The target is a DUF192 domain-containing protein from Cyanophyceae.

Target sequence: MADPRGQQLAVTAVTTLGGEEIFLEVAATPQQQALGLMYRDALPDDRGMLFPLGRPRPVSFWMKNVPVALDMVFIYNGTVQGIAADVPPCTADPCPTYGPGDQLIDQVIELRAGRAAELGLSEGDEVVIAPL

Starting nanobody, numbered sequentially along the chain: QVQLQESGGGLVQSGGSLRLSCAASRNISSIYETGWYRQAPGNQRELVASITNSGTINYVDSVKGRFTISRDIAENTVYLQMNSLNPEDTAVYYCKGLRGPGVIFDLYWGKGTQVTVSS

Backbone model:
């Protein structure tokens, strides 16, 4: 049922978004970040994937080999810089990329599509991510 | 780290042509997408043309038929041939590159080259 090419990562972080706890699989290594949520079914409502980027920098994300739509939450210094909502799977080259342009980003959270809206997330919202 | 360096801007009369170059410090086959953007005074930076490492090309409607994006892999350079220029094309032109390992792309910008089209 689950595609074996997909990765299951350790849940080692948590955040509260819109009053709800969201448990985060952490893509800590370059290899884990390169694979991300490729080949994965939709995340549960209380789950996300965290991409800690280390040095803050402008980034974009794509949806190649991601079979379900996602929400992408772009964070810098604990503040939401942008949200790409309901981002569809990429089914043909070239894959579009999504991001808040030139803004510095140090972390990204990916959620099930529609989840950011359900949680009431907006640019400027504070996001505190804590280790488990 | 990718460094991008634009050249080829300048002053040209309406109806004229210019060729912009964007030299990359890394093999352009390893850069997923290279694009030209422009910014006129008082405006936001806007896409003009882009080319992916697989050769897929996109243009904004206002330049279709007049501008051609191409690449020379051996020279690590992406070009923008601009024909039939008009004063509305006056802007600073920037080269942008997207490079990354899989899902995440780092964004790289050149410093820009001025294109001025006189009437």
């Amino acid at each position: 049922m689950a595609d074996p090419r997909g990765q299951q990562l350790a849940v080692t972080a948590v955040t509260t978004l819109g009053g709800e706890e969201i448990f985060l699989e952490v893509a800590a290594t370059p290899q884990q970040q390169a694979l991300g949520l490729m080949y994965r079914d939709a995340l549960p409502d209380d789950r996300g994937m965290l991409f800690p980027l280390g040095r803050p920098r402008p980034v974009s994300f794509w949806m190649k080999n991601v079979p379900v739509a996602l929400d992408m939450v772009f964070i810098y210094n604990g503040t939401v810089q942008g949200i790409a909502a309901d981002v569809p799977p990429c089914t043909a080259d070239p894959c579009p990329t999504y991001g808040p342009g030139d803004q510095l980003i140090d972390q990204v959270i990916e959620l099930r599509a529609g989840r950011a809206a359900e949680l009431g997330l907006s640019e400027g919202d504070e996001v505190v991510i804590a280790p488990l | 780290q990718v460094q991008l360096q634009e050249s080829g801007g300048g002053l040209v009369q309406s109806g004229g042509s210019l060729r912009l170059s964007c030299a990359a410090s890394r093999n352009i086959s390893s850069i997923y997408e290279t694009g030209w953007y422009r910014q006129a005074p008082g405006n936001q930076r806007e896409l003009v043309a882009s080319i992916t490492n697989s050769g897929t090309i996109n243009y904004v409607d206002s330049v279709k038929g007049r501008f051609t994006i191409s690449r020379d892999i051996a020279e690590n350079t992406v070009y923008l041939q601009m024909n039939s220029l008009n004063p509305e094309d006056t802007a600073v032109y920037y080269c942008k590159g997207l490079r990354g390992p899989g899902v995440i792309f780092d964004l790289y910008w050149g410093k820009g080259t001025q294109v001025t089209v006189s009437s």

All structures and binding outcomes described here come from computation, not from experiment.

## Step 1: S54->R

If the binder undergoes S54->R in CDR2, its complex with the target is predicted to form about as readily. The serine hydrogen-bonds to D93 in a target loop, whereas the arginine only grazes it, and binder T56 loses its own hydrogen bond to D93. Opposite charges lie close without forming a salt bridge, and the starting sequence remains the working design.

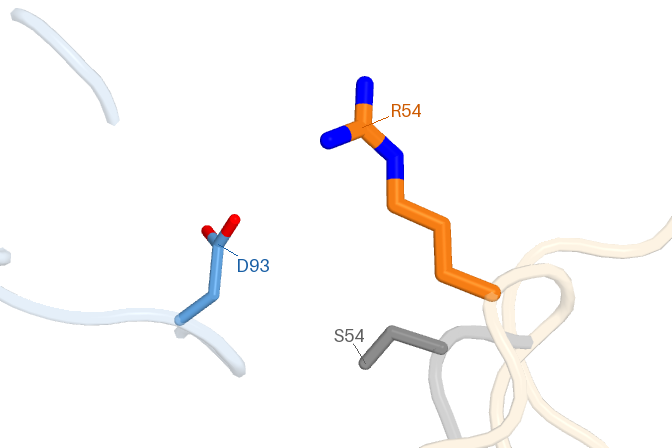
S54->R beside target D93, with the old side chain in gray, the new one in orange and the target in blue. Dashes in these pictures mark polar contacts in a single prediction; a bond that most other predictions lack is treated as absent in the text.

## Step 2: L98->V

The L98->V variant shows reduced predicted binding. L98, in CDR3, makes only marginal contact with target T97, yet with the shorter, branched valine the binder cannot be placed reliably. So light a contact does not readily explain the loss. L98 stays.

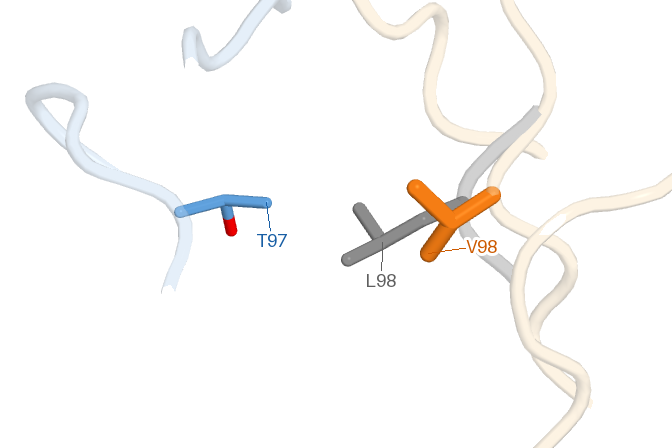
L98->V with target T97.

## Step 3: L98->F/G102->Y

For the L98->F/G102->Y variant, modelled binding deteriorates sharply. In the working design, L98 brushes target T97 and the backbone of G102 hydrogen-bonds to target W62. With aromatic rings at both CDR3 positions, no dependable arrangement of the complex emerges. Crowding or the loss of glycine's backbone freedom could be responsible, but neither substitution can be singled out, and both are dropped.

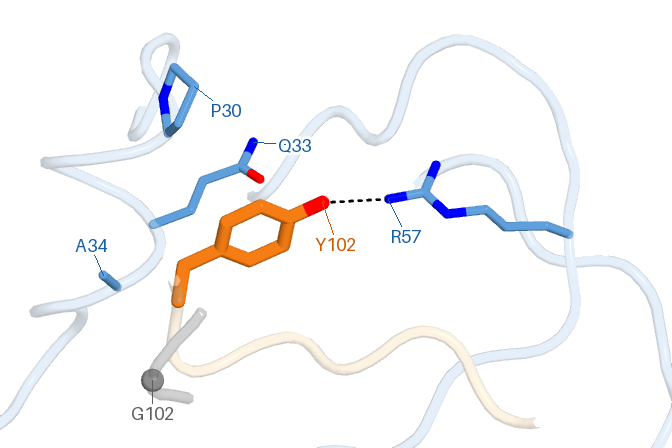
G102->Y among target P30, Q33, A34 and R57.

## Step 4: T56->H/L107->V

Set against the working design, T56->H/L107->V is predicted to outperform it. In CDR2, H56 rests against target P94 as threonine does, but lacks the hydrogen bond to D93. In CDR3, V107 preserves leucine's backbone hydrogen bond with target P58 and its packing against P58, V59 and S60. Framework W109 loses a hydrogen bond to target D102.

These contacts do not account for the gain. Valine favors an extended backbone, which may suit a position alongside a target strand, although its effect cannot be separated from that of histidine. Both substitutions enter the working design.

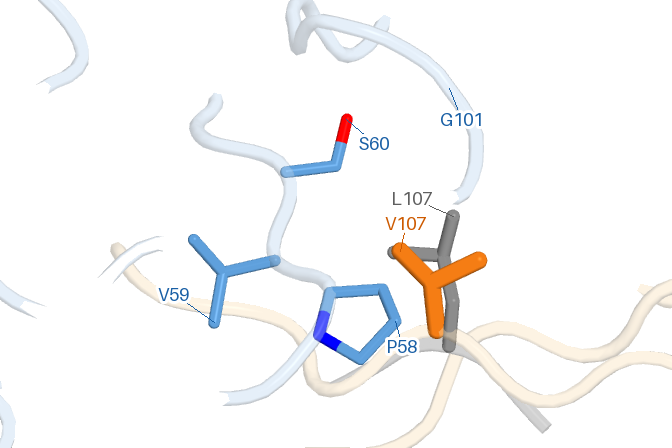
L107->V alongside target P58, V59, S60 and G101.

## Step 5: L98->S/V103->L

If the binder undergoes L98->S/V103->L, the complex is expected to form far less readily. Binder V103 links two parts of the target, making backbone hydrogen bonds with helical A34 and loop residue W62 while nestling against both and against M38. Binder L98 now lies against target T97. The variant has no well-defined placement, perhaps because leucine fits poorly in valine's space or because serine removes nonpolar support. Neither substitution is kept.

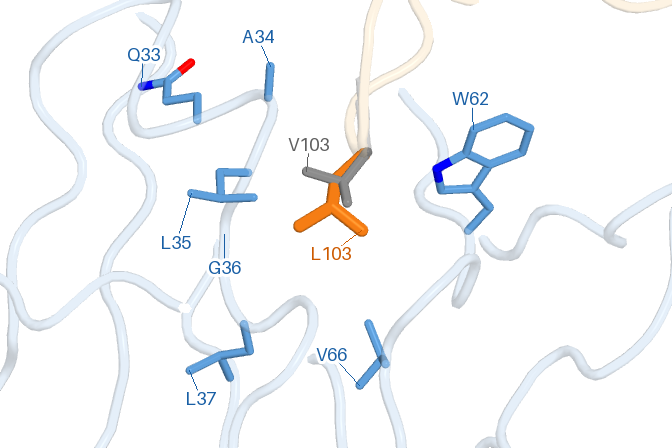
V103->L amid target residues including Q33, A34, L35 and W62.

## Step 6: I104->L

The I104->L variant shows improved predicted binding. This CDR3 side chain occupies a largely hydrophobic site, where both isomers touch target Q33, V59 and F61. Leucine exchanges contact with target F51 for L53, and neighboring binder V103 stops packing against target A34. Since size and hydrophobicity hardly change, the position of the branch probably makes for a better fit. L104 is carried forward.

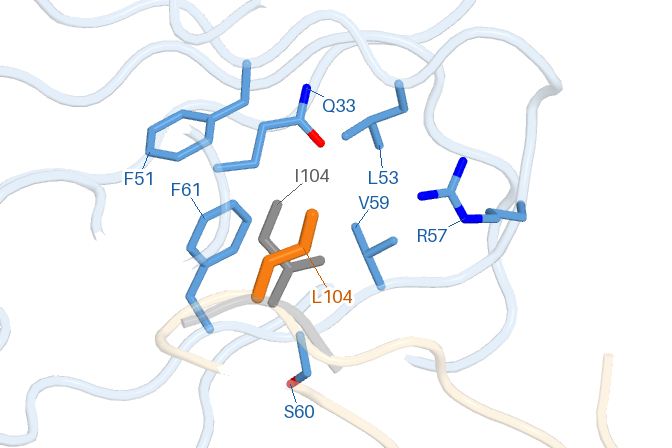
I104->L among target residues including Q33, F51, L53, V59 and F61.

## Step 7: Y32->V/F105->Q

For the Y32->V/F105->Q variant, binding is predicted to deteriorate. Y32 in CDR1 lies against target W62 and hydrogen-bonds to the backbone of C95, while valine makes no lasting contact. In CDR3, Q105 retains the backbone hydrogen bond with target S60 and contact with W62, but loses phenylalanine's packing against S60 and T97. Removing two aromatic partners of W62 plausibly explains the cost, though their shares are unknown. The working design keeps both rings.

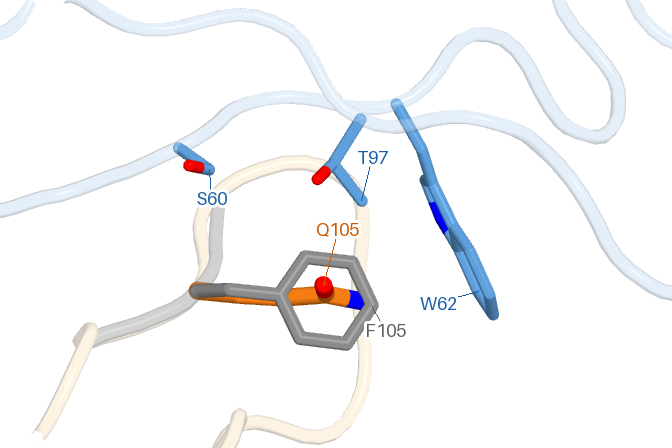
F105->Q with target S60, W62 and T97.

## Step 8: F105->S

Compared with the working design, F105->S is predicted to underperform by a wide margin. Phenylalanine spans target S60, W62 and T97, and with serine the binder's position becomes uncertain. Serine could in principle make the same backbone hydrogen bond to S60, so the loss points to the nonpolar surface of the ring. F105 is retained.

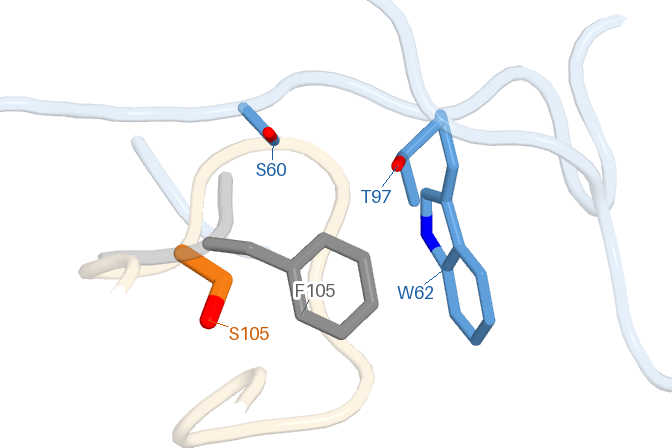
F105->S beside target S60, W62 and T97.

## Step 9: G102->R/V107->I

With G102->R/V107->I, the complex is predicted to form much less readily. Binder G102 and V107 normally hydrogen-bond through their backbones to target W62 and P58 respectively, but the variant yields no trustworthy structure for comparison. Both pairs that replace G102 have fared badly, suggesting little tolerance for a side chain there, although the extra bulk of I107 may also count. The pair is discarded.

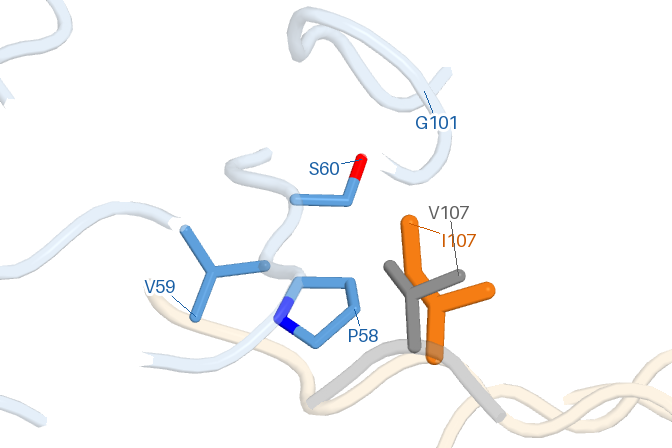
V107->I next to target P58, V59, S60 and G101.

## Step 10: S54->R/P101->D

The S54->R/P101->D variant shows stronger modelled binding. Binder S54 has no persistent contact at this stage, whereas R54 forms a salt bridge with target D93, despite lying near the positive charge of target K64. In CDR3, P101 sits against target A34, which aspartate merely skims.

The salt bridge may help, but S54->R alone makes no clear difference in step 1, on an earlier background. Removing proline might instead relax the backbone just ahead of binder G102 and V103. Both substitutions join the working design.

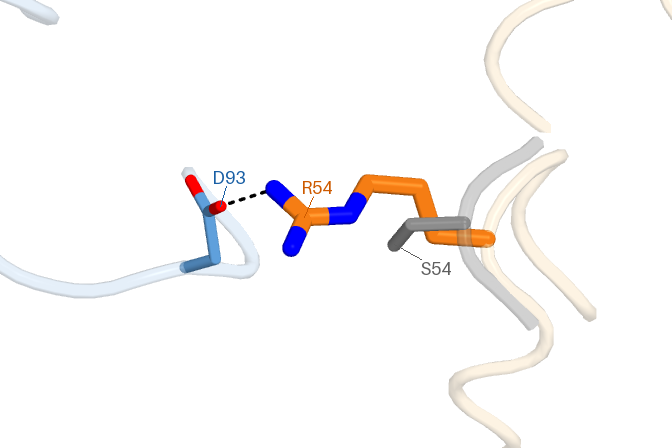
S54->R near target D93.

## Step 11: R54->H/F105->Y

For R54->H/F105->Y, predicted binding falls steeply. H54 gives up the salt bridge to target D93 and finds no stable partner. Y105 keeps the backbone hydrogen bond with target S60 and contact with W62, but no longer packs against S60 or T97. The added hydroxyl may shift the ring out of a close fit, though the change at position 54 prevents a firm attribution. Neither is adopted.

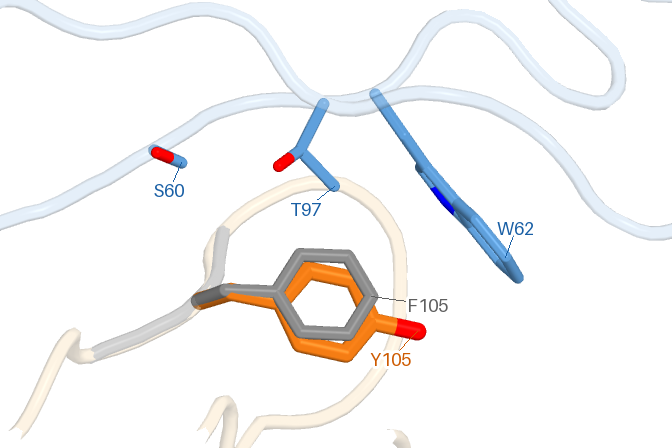
F105->Y with target S60, W62 and T97.

## Step 12: L98->W

Against the working design, L98->W is predicted to fall far short. Tryptophan maintains contact with target T97 and even adds a hydrogen bond to it, but binder V103 loses its packing against target L35. The large ring may displace CDR3, so that a local gain costs fit elsewhere. Leucine remains.

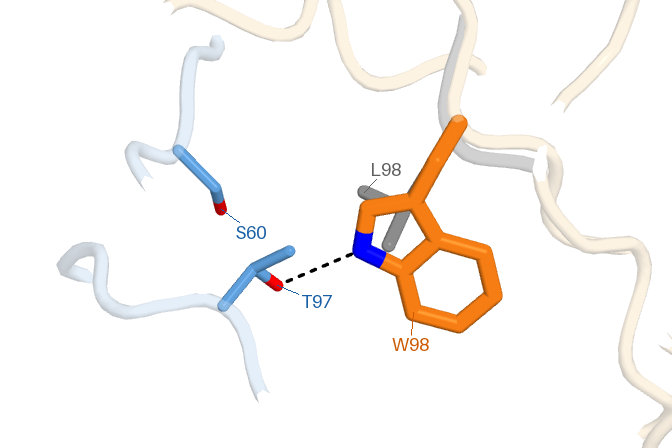
L98->W beside target S60 and T97.

## Step 13: N58->Q

If the binder undergoes N58->Q, the complex is expected to form about as readily as before. Neither amide makes sustained contact with the target from this CDR2 position, so lengthening the side chain apparently offers nothing. The working design is unchanged.

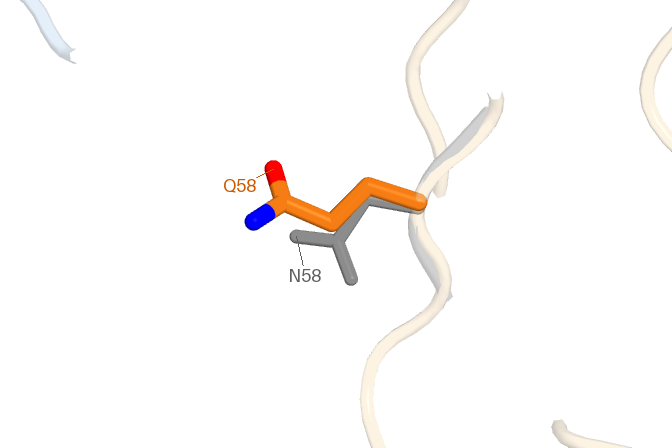
N58->Q, with no target residue close enough to be drawn.

## Step 14: I57->K/N58->Q

The I57->K/N58->Q variant shows essentially unchanged predicted binding. Both CDR2 positions lack a regular target partner before and after, which probably explains why even exchanging a hydrophobic residue for a charged one is tolerated. The pair is not carried forward.

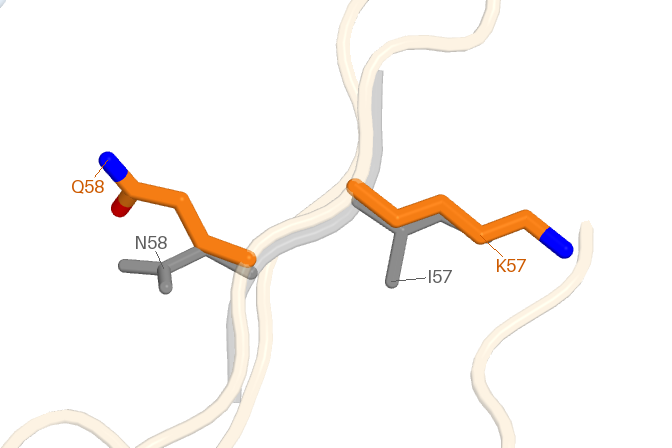
I57->K/N58->Q, with no target residue near enough to appear.

## Step 15: D101->A

For the D101->A variant, modelled binding persists at about the same level. Aspartate and alanine both make only glancing contact with target A34. The carboxylate therefore seems dispensable and is unlikely to be the source of the gain in step 10. D101 stays in the working design.

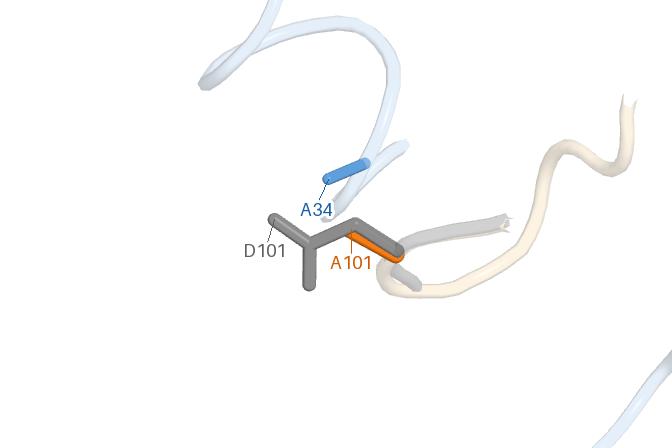
D101->A near target A34.

## Step 16: F105->L

Relative to the working design, F105->L is predicted to underperform. Leucine preserves the backbone hydrogen bond with target S60 and touches W62 and T97, but loses packing against S60, while binder V103 parts from target L35. The penalty is milder than with serine, suggesting that hydrophobicity replaces only part of what the flat ring provides. F105 is kept.

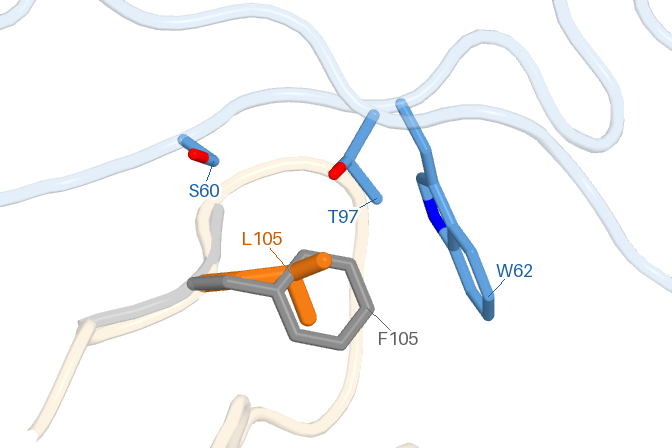
F105->L among target S60, W62 and T97.

## Step 17: L98->T/D106->W

If the binder takes on L98->T/D106->W, the complex is predicted to form far less readily. T98 has no consistent contact with the target. In CDR3, W106 spreads over target L53, R57 and V59 but forfeits aspartate's salt bridge with R57. Binder V103 and L104 also lose their packing against L35 and Q33, respectively, in the target helix. The new nonpolar contacts apparently cannot repay these combined losses, and both substitutions are dropped.

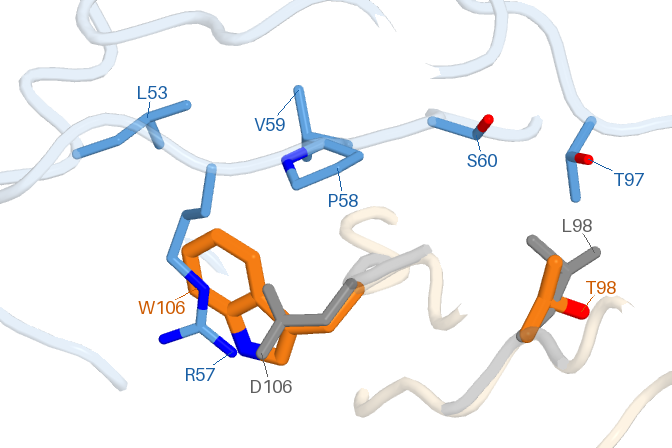
L98->T/D106->W with target residues including L53, R57, V59 and T97.

## Step 18: R54->G/L98->V

The R54->G/L98->V variant shows little change in predicted binding. Glycine removes both the salt bridge to target D93 and the like-charge approach to K64, effects that may partly cancel. V98 only brushes target S60 and T97, and binder D106 loses its packing against target R57. The contacts do not explain why L98->V is tolerated here yet costly in step 2, so its effect seems to depend on the surrounding sequence. The working design stands.

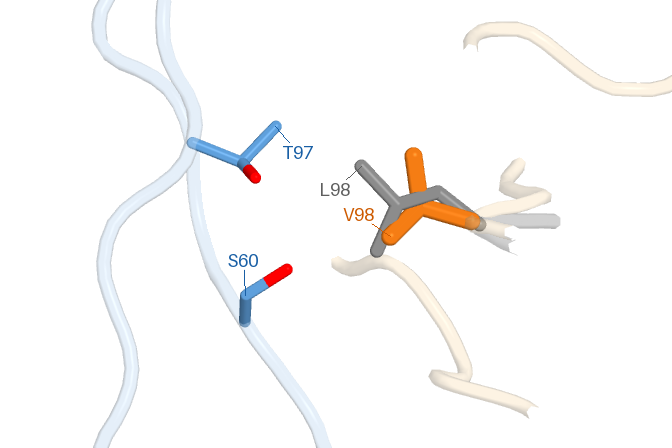
L98->V beside target S60 and T97.

## The resulting design

The best design overall is the one reached in step 10. It carries S54->R/T56->H/P101->D/I104->L/L107->V, has a confidently modelled interface, and is predicted to bind far better than the starting nanobody.

Final sequence: QVQLQESGGGLVQSGGSLRLSCAASRNISSIYETGWYRQAPGNQRELVASITNRGHINYVDSVKGRFTISRDIAENTVYLQMNSLNPEDTAVYYCKGLRGDGVLFDVYWGKGTQVTVSS

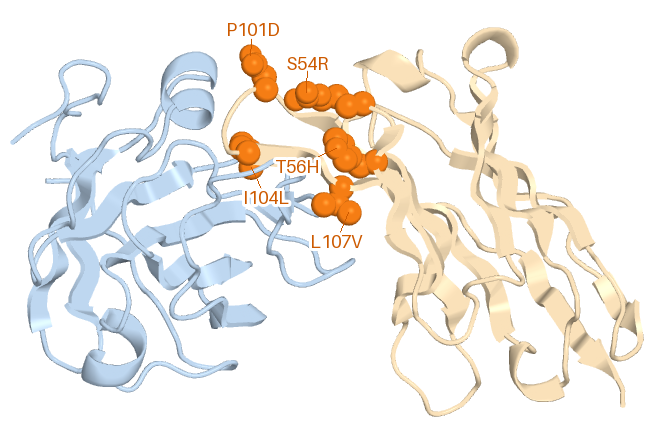
The whole final complex, with the target in pale blue, the binder in pale orange and the side chains that differ from the start as orange spheres.

## What the predictions favor

The predictions favor a binder whose CDR3, from position 102 to 107, hydrogen-bonds through its backbone to target A34, P58, S60 and W62 and presents closely fitted side chains. The clearest preferences are for leucine at 104, against target L53, V59 and F61, and phenylalanine at 105, across S60, W62 and T97. Paired substitutions suggest, less directly, glycine at 102, valine at 103 and 107, and aspartate at 106 opposite target R57.

Around this core, the favored design sets an aromatic Y32 against target W62, a medium-sized hydrophobic L98 against T97 and H56 against P94, while framework R45 and W109 meet target D102 through a salt bridge and packing. Arginine at binder position 54 pairs with target D93 but does not appear essential, and binder positions 57, 58 and 101 allow some latitude.

The changes to avoid are shrinking F105 or making it more polar, placing a bulky ring at 98, and probably adding a side chain at 102. Extra local contacts are not favored when they come at the expense of CDR3 packing against the target helix.